The starting design was a nanobody against a DUF4926 domain-containing protein from the Terrabacteria group, and it sat on the target through its CDR3 loop. These results come from structure prediction, and neither the structures nor the outcomes have been tested experimentally.

Target sequence: MMAVREKSTDRQGRPLTPGARVRVLAEQGNPEASVVRVLDDYEVVTVQFEKPTKVERMYKTSEVEVV

Starting nanobody: QVQLQESGGGLVQAGGSLRLSCAASERLSSLGTMGWFRQGPGKEREFAAAINWGEDTTYYADSVKGRFTISRDNDKNTVYLQMNSLKPDDTAVYYCAANHVYSGPFAKIAELYSYWGQGTQVTVSS

Here is the predicted structure of the unmutated complex.
């Protein structure tokens, strides 16, 4: 029997996939971003903000919410 | 591909100081996170220090807090690790690492870094 990492979910239990829109609860004003990649083994999601410039940041999967 | 080159390692007596440098092949503004990891004899690689670009938020392993300081010089594309009050337990190969992504507190996790230097030996004698 292999150890299987469960599919990563947001704060509300919704699946996280690349391309999904999320609200980032860890940042003031809960800005929206797009999921770039999900690192299931670490319960981390990398998102890309578009404003004021395109930047990528890592958050815990529990710190985002699918829109 | 980002290339990282460490320098500044060497032999130092306990209580002494060294400054490590990590020169990057890109502007530091394109590297969201840079960090230092170390591997002592017979030990697993461990986190030492990291800095996030922009706000310059820093993180330190408990074992080095108050003694080590990470900093950067944007004009030289270089990140430094100032190591003071060195102890024999600080003996290790020190590695510079970088990622384009702003990792925040996840900067402590070695597996999340994309680019690594070759390492520089620091040896602290009693």
């Amino acid at each position: 029997m292999m150890a299987v990492r469960e599919k990563s979910t947001d704060r509300q239990g919704r699946p996280l996939t690349p391309g999904a829109r999320v609200r980032v609860l860890a940042e003031q004003g809960n800005p929206e971003a797009s999921v770039v990649r999900v690192l299931d083994d670490y319960e981390v999601v990398t998102v890309q903000f578009e404003k004021p410039t395109k930047v990528e940041r890592m958050y815990k999967t529990s710190e985002v919410e699918v829109v | 591909q980002v290339q990282l080159q460490e320098s500044g390692g060497g032999l130092v007596q306990a209580g002494g100081s060294l400054r490590l440098s990590c020169a990057a092949s890109e502007r530091l503004s394109s590297l969201g996170t840079m960090g230092w990891f170390r591997q002592g004899p017979g030990k697993e690689r461990e986190f030492a220090a990291a800095i996030n670009w922009g706000e310059d938020t820093t993180y330190y392993a408990d074992s080095v807090k108050g003694r080590f300081t990470i900093s950067r010089d944007n004009d030289k594309n270089t990140v430094y690790l100032q190591m003071n009050s060195l102890k024999p337990d600080d003996t290790a190969v020190y590695y510079c690492a970088a990622n384009h992504v702003y990792s925040g507190p996840f900067a402590k996790i070695a597996e999340l870094y994309s680019y690594w230097g070759q390492g520089t030996q620091v040896t602290v004698s009693s």

Residues are numbered sequentially along each chain, not by an antibody scheme. The binder's Y102 formed backbone-to-backbone hydrogen bonds with the target's strand residues E56 and M58, and lay against R57 between them. Beside it, V101 packed against the target's T46, E56, R57 and M58, while F106 covered V44, M58, Y59 and K60. Further along the loop, I109 rested on the target's helical Y42, and L112 met L39, Y42 and M58.

All changes were in the binder. Each mutant was built on and compared with the baseline, the best design up to that point.

## Mutant 1

Y102D with S114D, both in CDR3, left computed binding essentially unchanged. D102 kept the tyrosine's backbone bonds and packing and added a salt bridge to the target's R57. Position 114 made no lasting contact as serine or aspartate. The new charge pair brought no net gain, and the starting design remained the baseline.

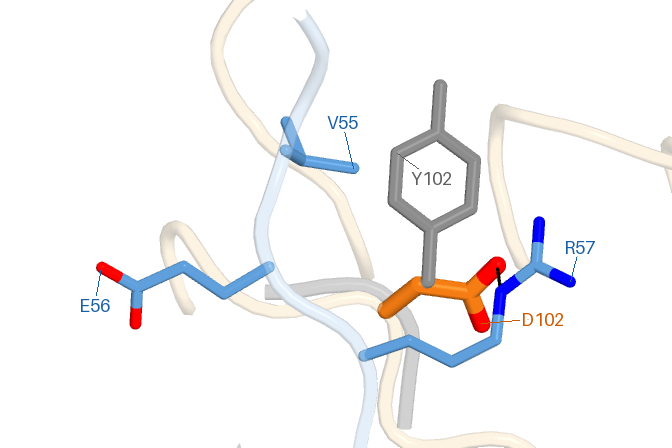
Y102D beside the target's V55, E56 and R57, with the old side chain gray, the new one orange and target residues blue. Only one of the repeated predictions is pictured each time, with dashes for its possible hydrogen bonds; only those that persist from model to model count as bonds in the text.

## Mutant 2

Y102D with S103M was predicted to improve binding. D102 again paired with the target's R57, and M103 packed against the target's M58, which serine had only grazed. Since Y102D had also been in the neutral first mutant, the longer, nonpolar side chain at 103 was the likelier source of the gain. Both changes entered the baseline, in which L112 contacted the target's Y42 and M58.

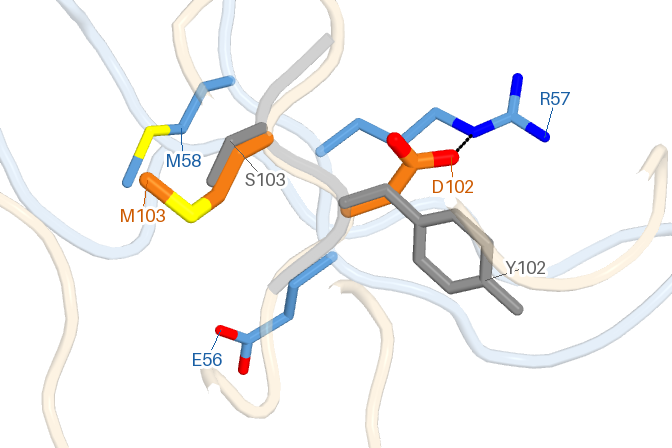
Y102D and S103M with the target's E56, R57 and M58.

## Mutant 3

For F106M with L112Y, the predicted effect was strongly negative. The mutant had no reliable placement on the target, so its contacts could not be read. A flexible methionine may have covered the target's V44 and M58 to K60 less well than a flat ring, or tyrosine may have crowded the leucine's place beside Y42. Neither change was kept.

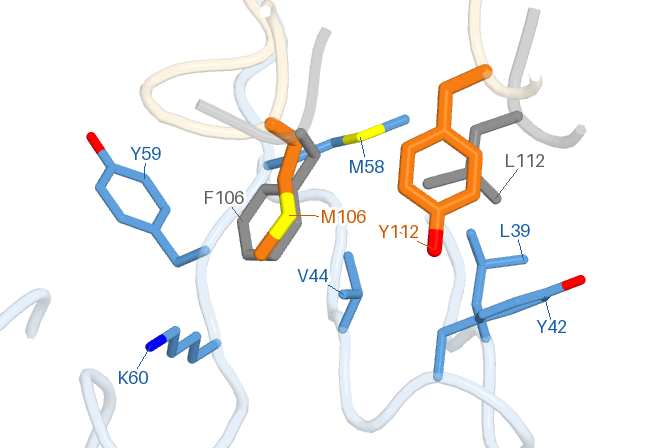
F106M and L112Y with the target's L39, Y42, V44, M58, Y59 and K60.

## Mutant 4

N99D with M103V sent computed binding sharply down, leaving no trustworthy pose. Both CDR3 positions had faced the target's M58, N99 only glancingly and M103 closely. Valine may have been too short to reach it, and aspartate would have put a charge near a nonpolar side chain. The baseline stood.

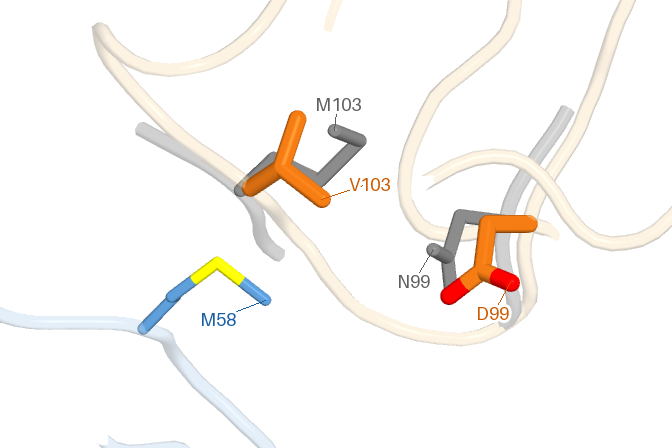
M103V and N99D near the target's M58.

## Mutant 5

D102N with F106G was heavily disfavored by the calculation, which found no convincing binding mode. Asparagine removed the charge that had paired with the target's R57, and glycine removed the whole ring from the patch around V44 and Y59. The ring was probably the greater loss, as the starting design had docked with an uncharged residue at 102.

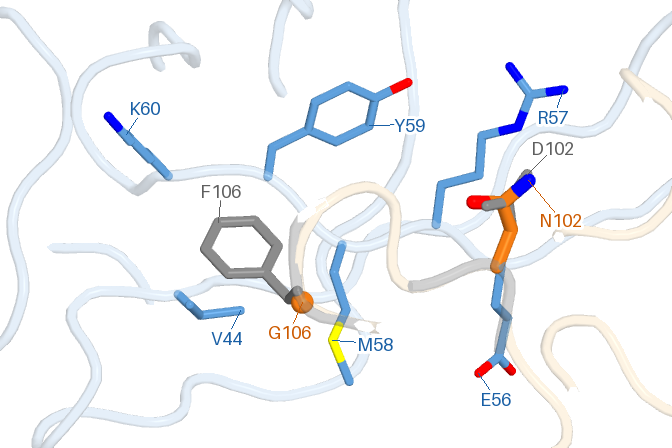
F106G and D102N laid onto the earlier design's pose, with the target's V44 and E56 through K60.

## Mutant 6

The mutant carrying F106G and L112F was predicted to bind far more weakly, and its position on the target was uncertain. An aromatic ring in place of the leucine beside the target's Y42 and M58 did not make up for the one removed at 106. F106G was common to this loss and the previous one, though L112F may have done harm too.

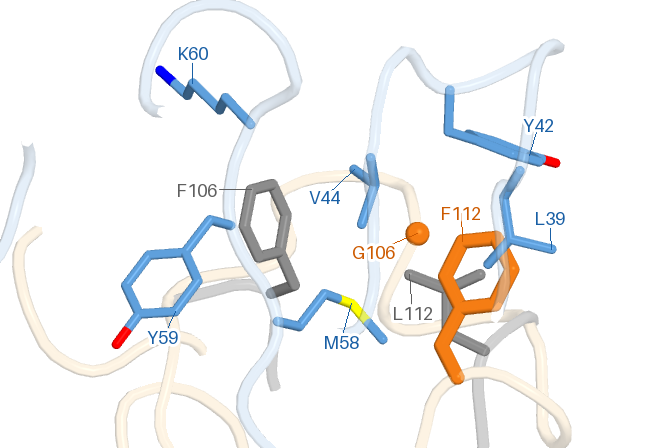
L112F and F106G with the target's L39, Y42, V44, M58, Y59 and K60.

## Mutant 7

F106R with I109L was predicted to impair binding severely, and no dependable pose emerged. Arginine would have brought positive charge to a largely nonpolar patch bordered by the target's K60, a plausible mismatch. Leucine kept position 109 hydrophobic but altered the shape that had rested on the target's Y42.

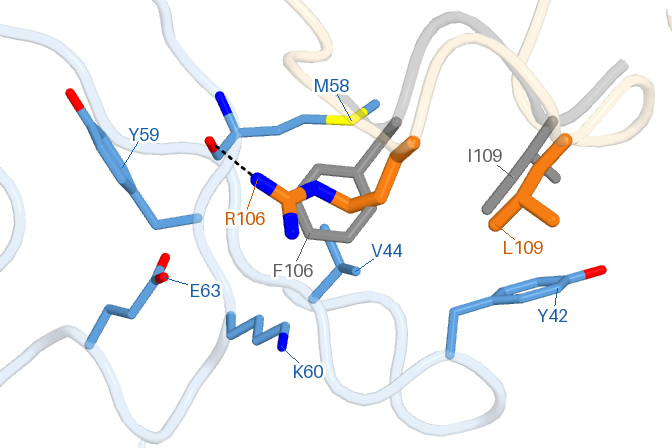
F106R and I109L with the target's Y42, V44, M58, Y59, K60 and E63.

## Mutant 8

With D102W and L112T, computed binding went down. W102 preserved the backbone bonds and still lay against the target's R57, but could not form the salt bridge. T112 contacted the target's L39 and M58, giving up Y42, which gained a hydrogen bond from the binder's E111. The lost charge pair or the more polar residue at 112 may have outweighed that bond. The baseline was retained.

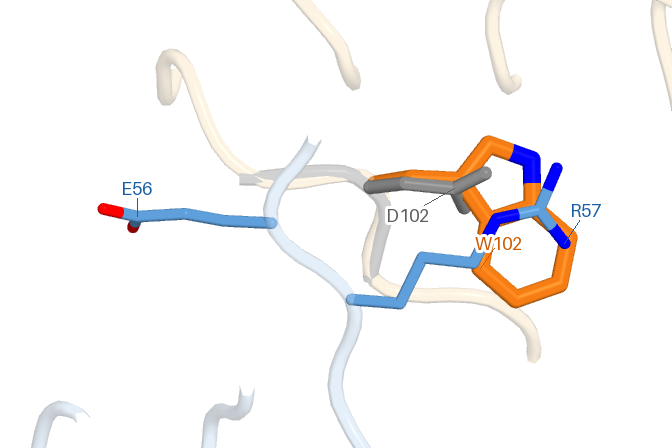
D102W beside the target's E56 and R57.

## Mutant 9

V101I with F106Y had a large negative predicted effect. The additions were just a methylene group and a hydroxyl, yet the nanobody could no longer be placed with confidence. Each original residue had been nestled against several target side chains, including M58, so one or both sites may have had little room to spare.

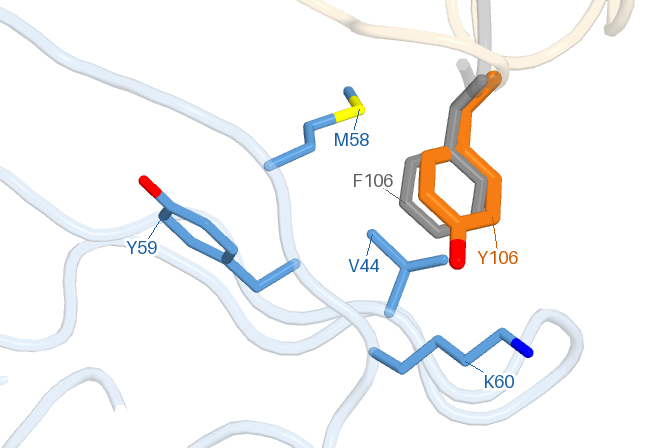
F106Y with the target's V44, M58, Y59 and K60.

## Mutant 10

The calculation strongly disfavored N99I with F106D and gave no credible pose. Aspartate might have paired with the target's K60, but it offered little nonpolar surface to V44, M58 and Y59, where the phenylalanine had lain. Isoleucine also replaced a polar residue at the fringe of the target's M58, with an effect that could not be separated.

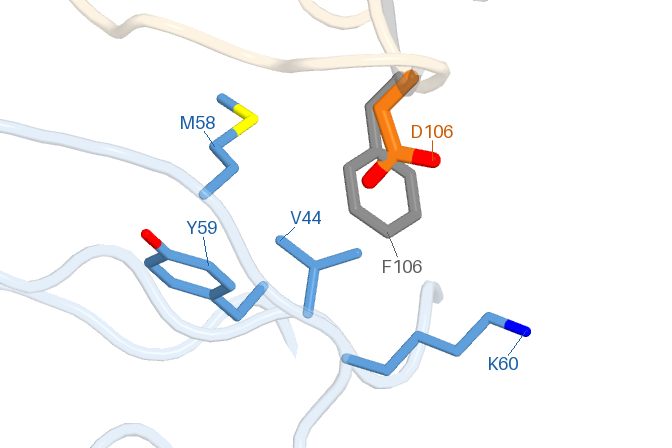
F106D laid onto the earlier design's pose, with the target's V44, M58, Y59 and K60.

## Mutant 11

N99V with F106I lowered computed binding steeply, again without a settled pose. Isoleucine kept position 106 nonpolar, but its branched shape may have fitted the target's V44 and Y59 patch less well than a ring. Valine at 99 could also have disturbed the loop. Both changes were dropped.

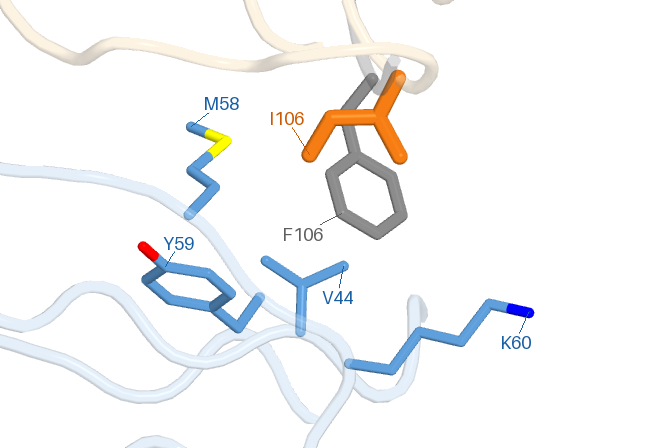
F106I laid onto the earlier design's pose, with the target's V44, M58, Y59 and K60.

## Mutant 12

W53R with V101F was predicted to weaken binding greatly, and the docking became unreliable. W53, in CDR2, had made no persistent target contact. V101 had sat among the target's T46, E56, R57 and M58, where a phenyl ring might have pushed the neighboring backbone bonds apart, although an indirect effect of R53 remained possible.

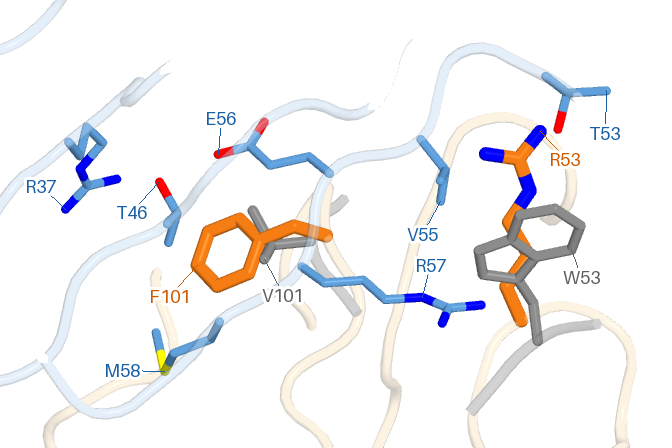
V101F and W53R with the target's R37, T46, T53 and V55 through M58.

## Mutant 13

For V101R with I109P, computed binding fell a long way, and no well-defined complex resulted. Arginine put a long, charged side chain in the compact valine's place near the target's R57. Proline replaced the residue resting on the target's Y42 and restricted the CDR3 backbone. Either could have unseated the loop.

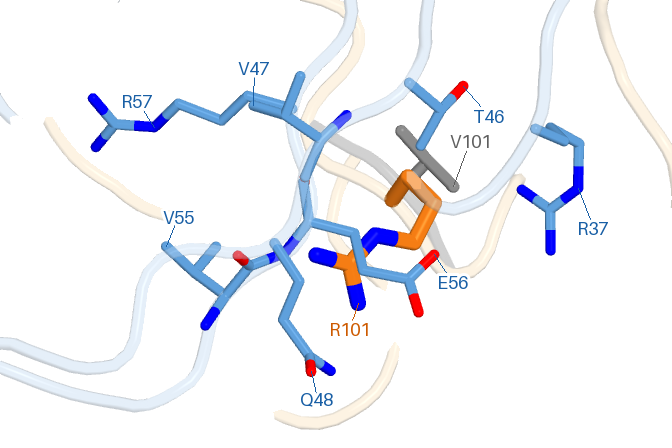
V101R laid onto the earlier design's pose, with the target's R37, T46, V47, Q48, V55, E56 and R57.

## Mutant 14

N52L with S114D was favored by the calculation. Position 52, in CDR2, stayed clear of the target, while D114 formed a salt bridge with the target's R37 where serine had made no stable contact. That bridge was the visible explanation, but S114D had not formed it in the first mutant, so it may have depended on L52 or M103. Both changes joined the baseline.

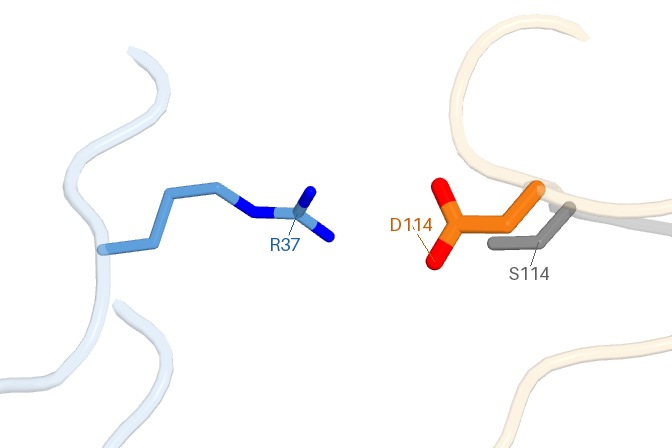
S114D beside the target's R37.

## Mutant 15

I109L with L112V was predicted to bind much more weakly. L109 still rested on the target's Y42, while V112 kept M58 and traded Y42 for L39. These modest shifts did not explain so large a drop, though valine shared its branching next to the backbone with the threonine tried earlier. The baseline did not move.

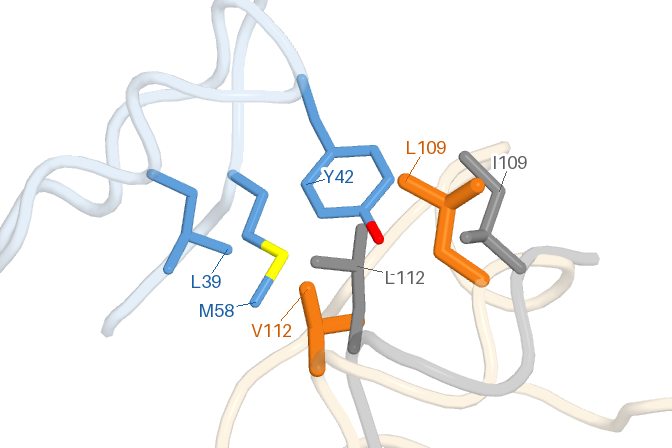
L112V and I109L with the target's L39, Y42 and M58.

## Mutant 16

The predicted effect of G54R with L112A was about neutral. In CDR2, R54 made a new contact with the target's R57, at the price of bringing like charges together. A112 only brushed the target's R37, L39 and M58, and the binder's E111 gained a hydrogen bond to Y42. Gains and losses may have canceled, and the mutant was not adopted.

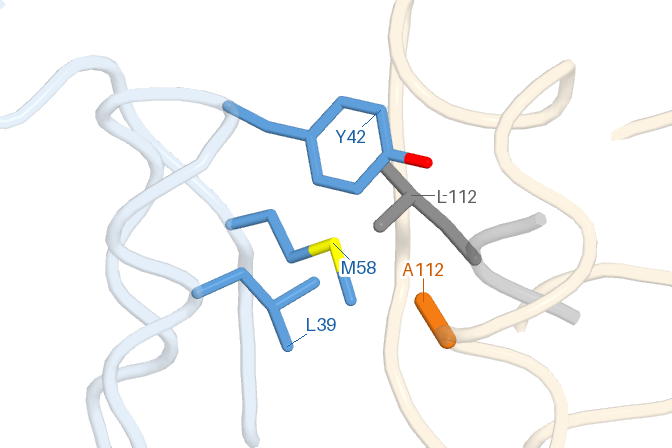
L112A with the target's L39, Y42 and M58.

## Mutant 17

D102E with E111G made no appreciable difference to computed binding. Glutamate retained the backbone bonds and the salt bridge to the target's R57, though it no longer packed against that residue. Position 111 only skimmed the target's Y42 before and after. Either acid seemed workable at 102, and the baseline kept D102 and E111.

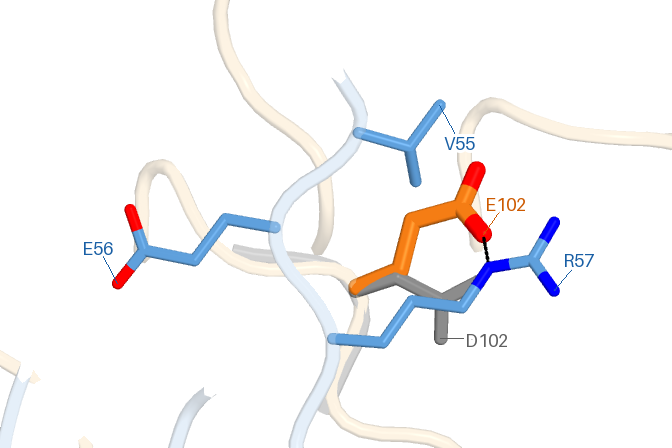
D102E beside the target's V55, E56 and R57.

## Mutant 18

M103W with L112V was predicted to impair binding badly and yielded no reliable pose. Both original residues had packed against the target's M58. The rigid tryptophan may have fitted there less well than methionine, but L112V had already appeared in a large loss, so M103W could not be singled out.

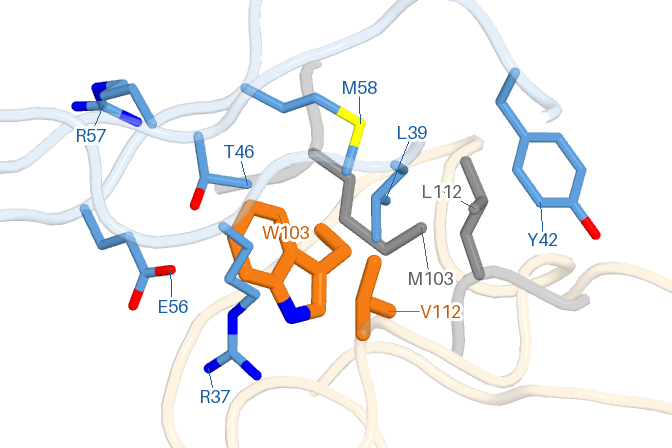
M103W and L112V with the target's R37, L39, Y42, T46, E56, R57 and M58.

## Mutant 19

K108Y with L112A raised computed binding. Position 108 had no lasting target contact as lysine or tyrosine. A112 gave up the leucine's packing on the target's Y42 and M58 and formed a backbone hydrogen bond to R37. The binder's E111 now packed against Y42 and hydrogen-bonded to it, I109 reached V44, and V101 lost M58.

The smaller side chain may have let the loop settle differently. L112A had been neutral alongside G54R, so either R54 had masked a benefit or Y108 helped indirectly. Both changes were kept.

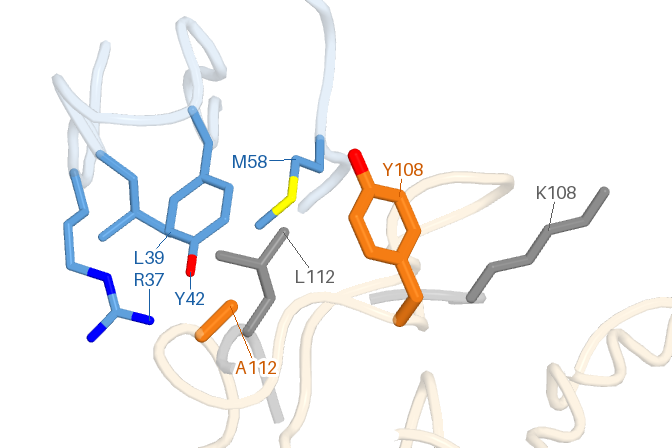
L112A and K108Y with the target's R37, L39, Y42 and M58.

## The final design and what the target wants

Mutant 19 was the best design overall, carrying N52L, Y102D, S103M, K108Y, L112A and S114D. It was predicted to bind much more tightly than the start, with moderate confidence in the modelled interface.

Final nanobody: QVQLQESGGGLVQAGGSLRLSCAASERLSSLGTMGWFRQGPGKEREFAAAILWGEDTTYYADSVKGRFTISRDNDKNTVYLQMNSLKPDDTAVYYCAANHVDMGPFAYIAEAYDYWGQGTQVTVSS

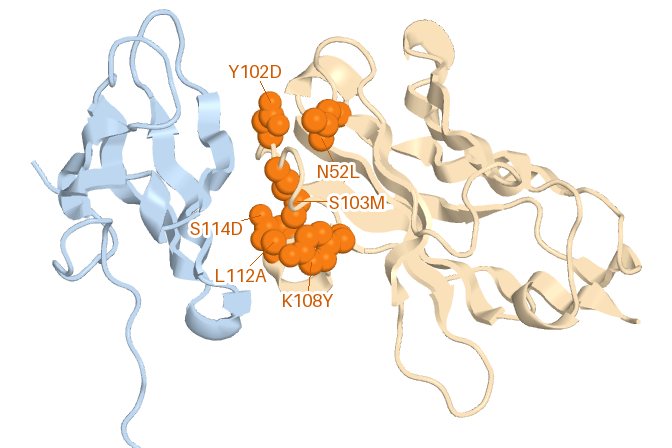
The final complex, with the target pale blue, the binder pale orange and side chains that differ from the start as orange spheres.

The predictions favored a CDR3 that paired its backbone at 102 with the target's E56 and M58, flanked by a compact valine at 101 against T46 and a methionine at 103 against M58. They favored phenylalanine at 106 over the target's V44, M58, Y59 and K60. Every mutant that replaced V101 or F106 lost its reliable pose, although each carried a second change.

Around this core, the best designs matched the target's arginines with acids, aspartate or glutamate at 102 for R57 and aspartate at 114 for R37, though those two changes alone brought no gain. The target's Y42 was best served by I109 and E111, with a small alanine at 112 whose backbone reached R37. L52 and Y108 came along without direct contacts, and their value remained unresolved.

On these predictions, the changes to avoid were larger residues at 101, any tested substitute for F106, and aromatic or beta-branched residues at 103 or 112. Replacing N99 or I109 also appeared only in heavily disfavored mutants, though never in isolation.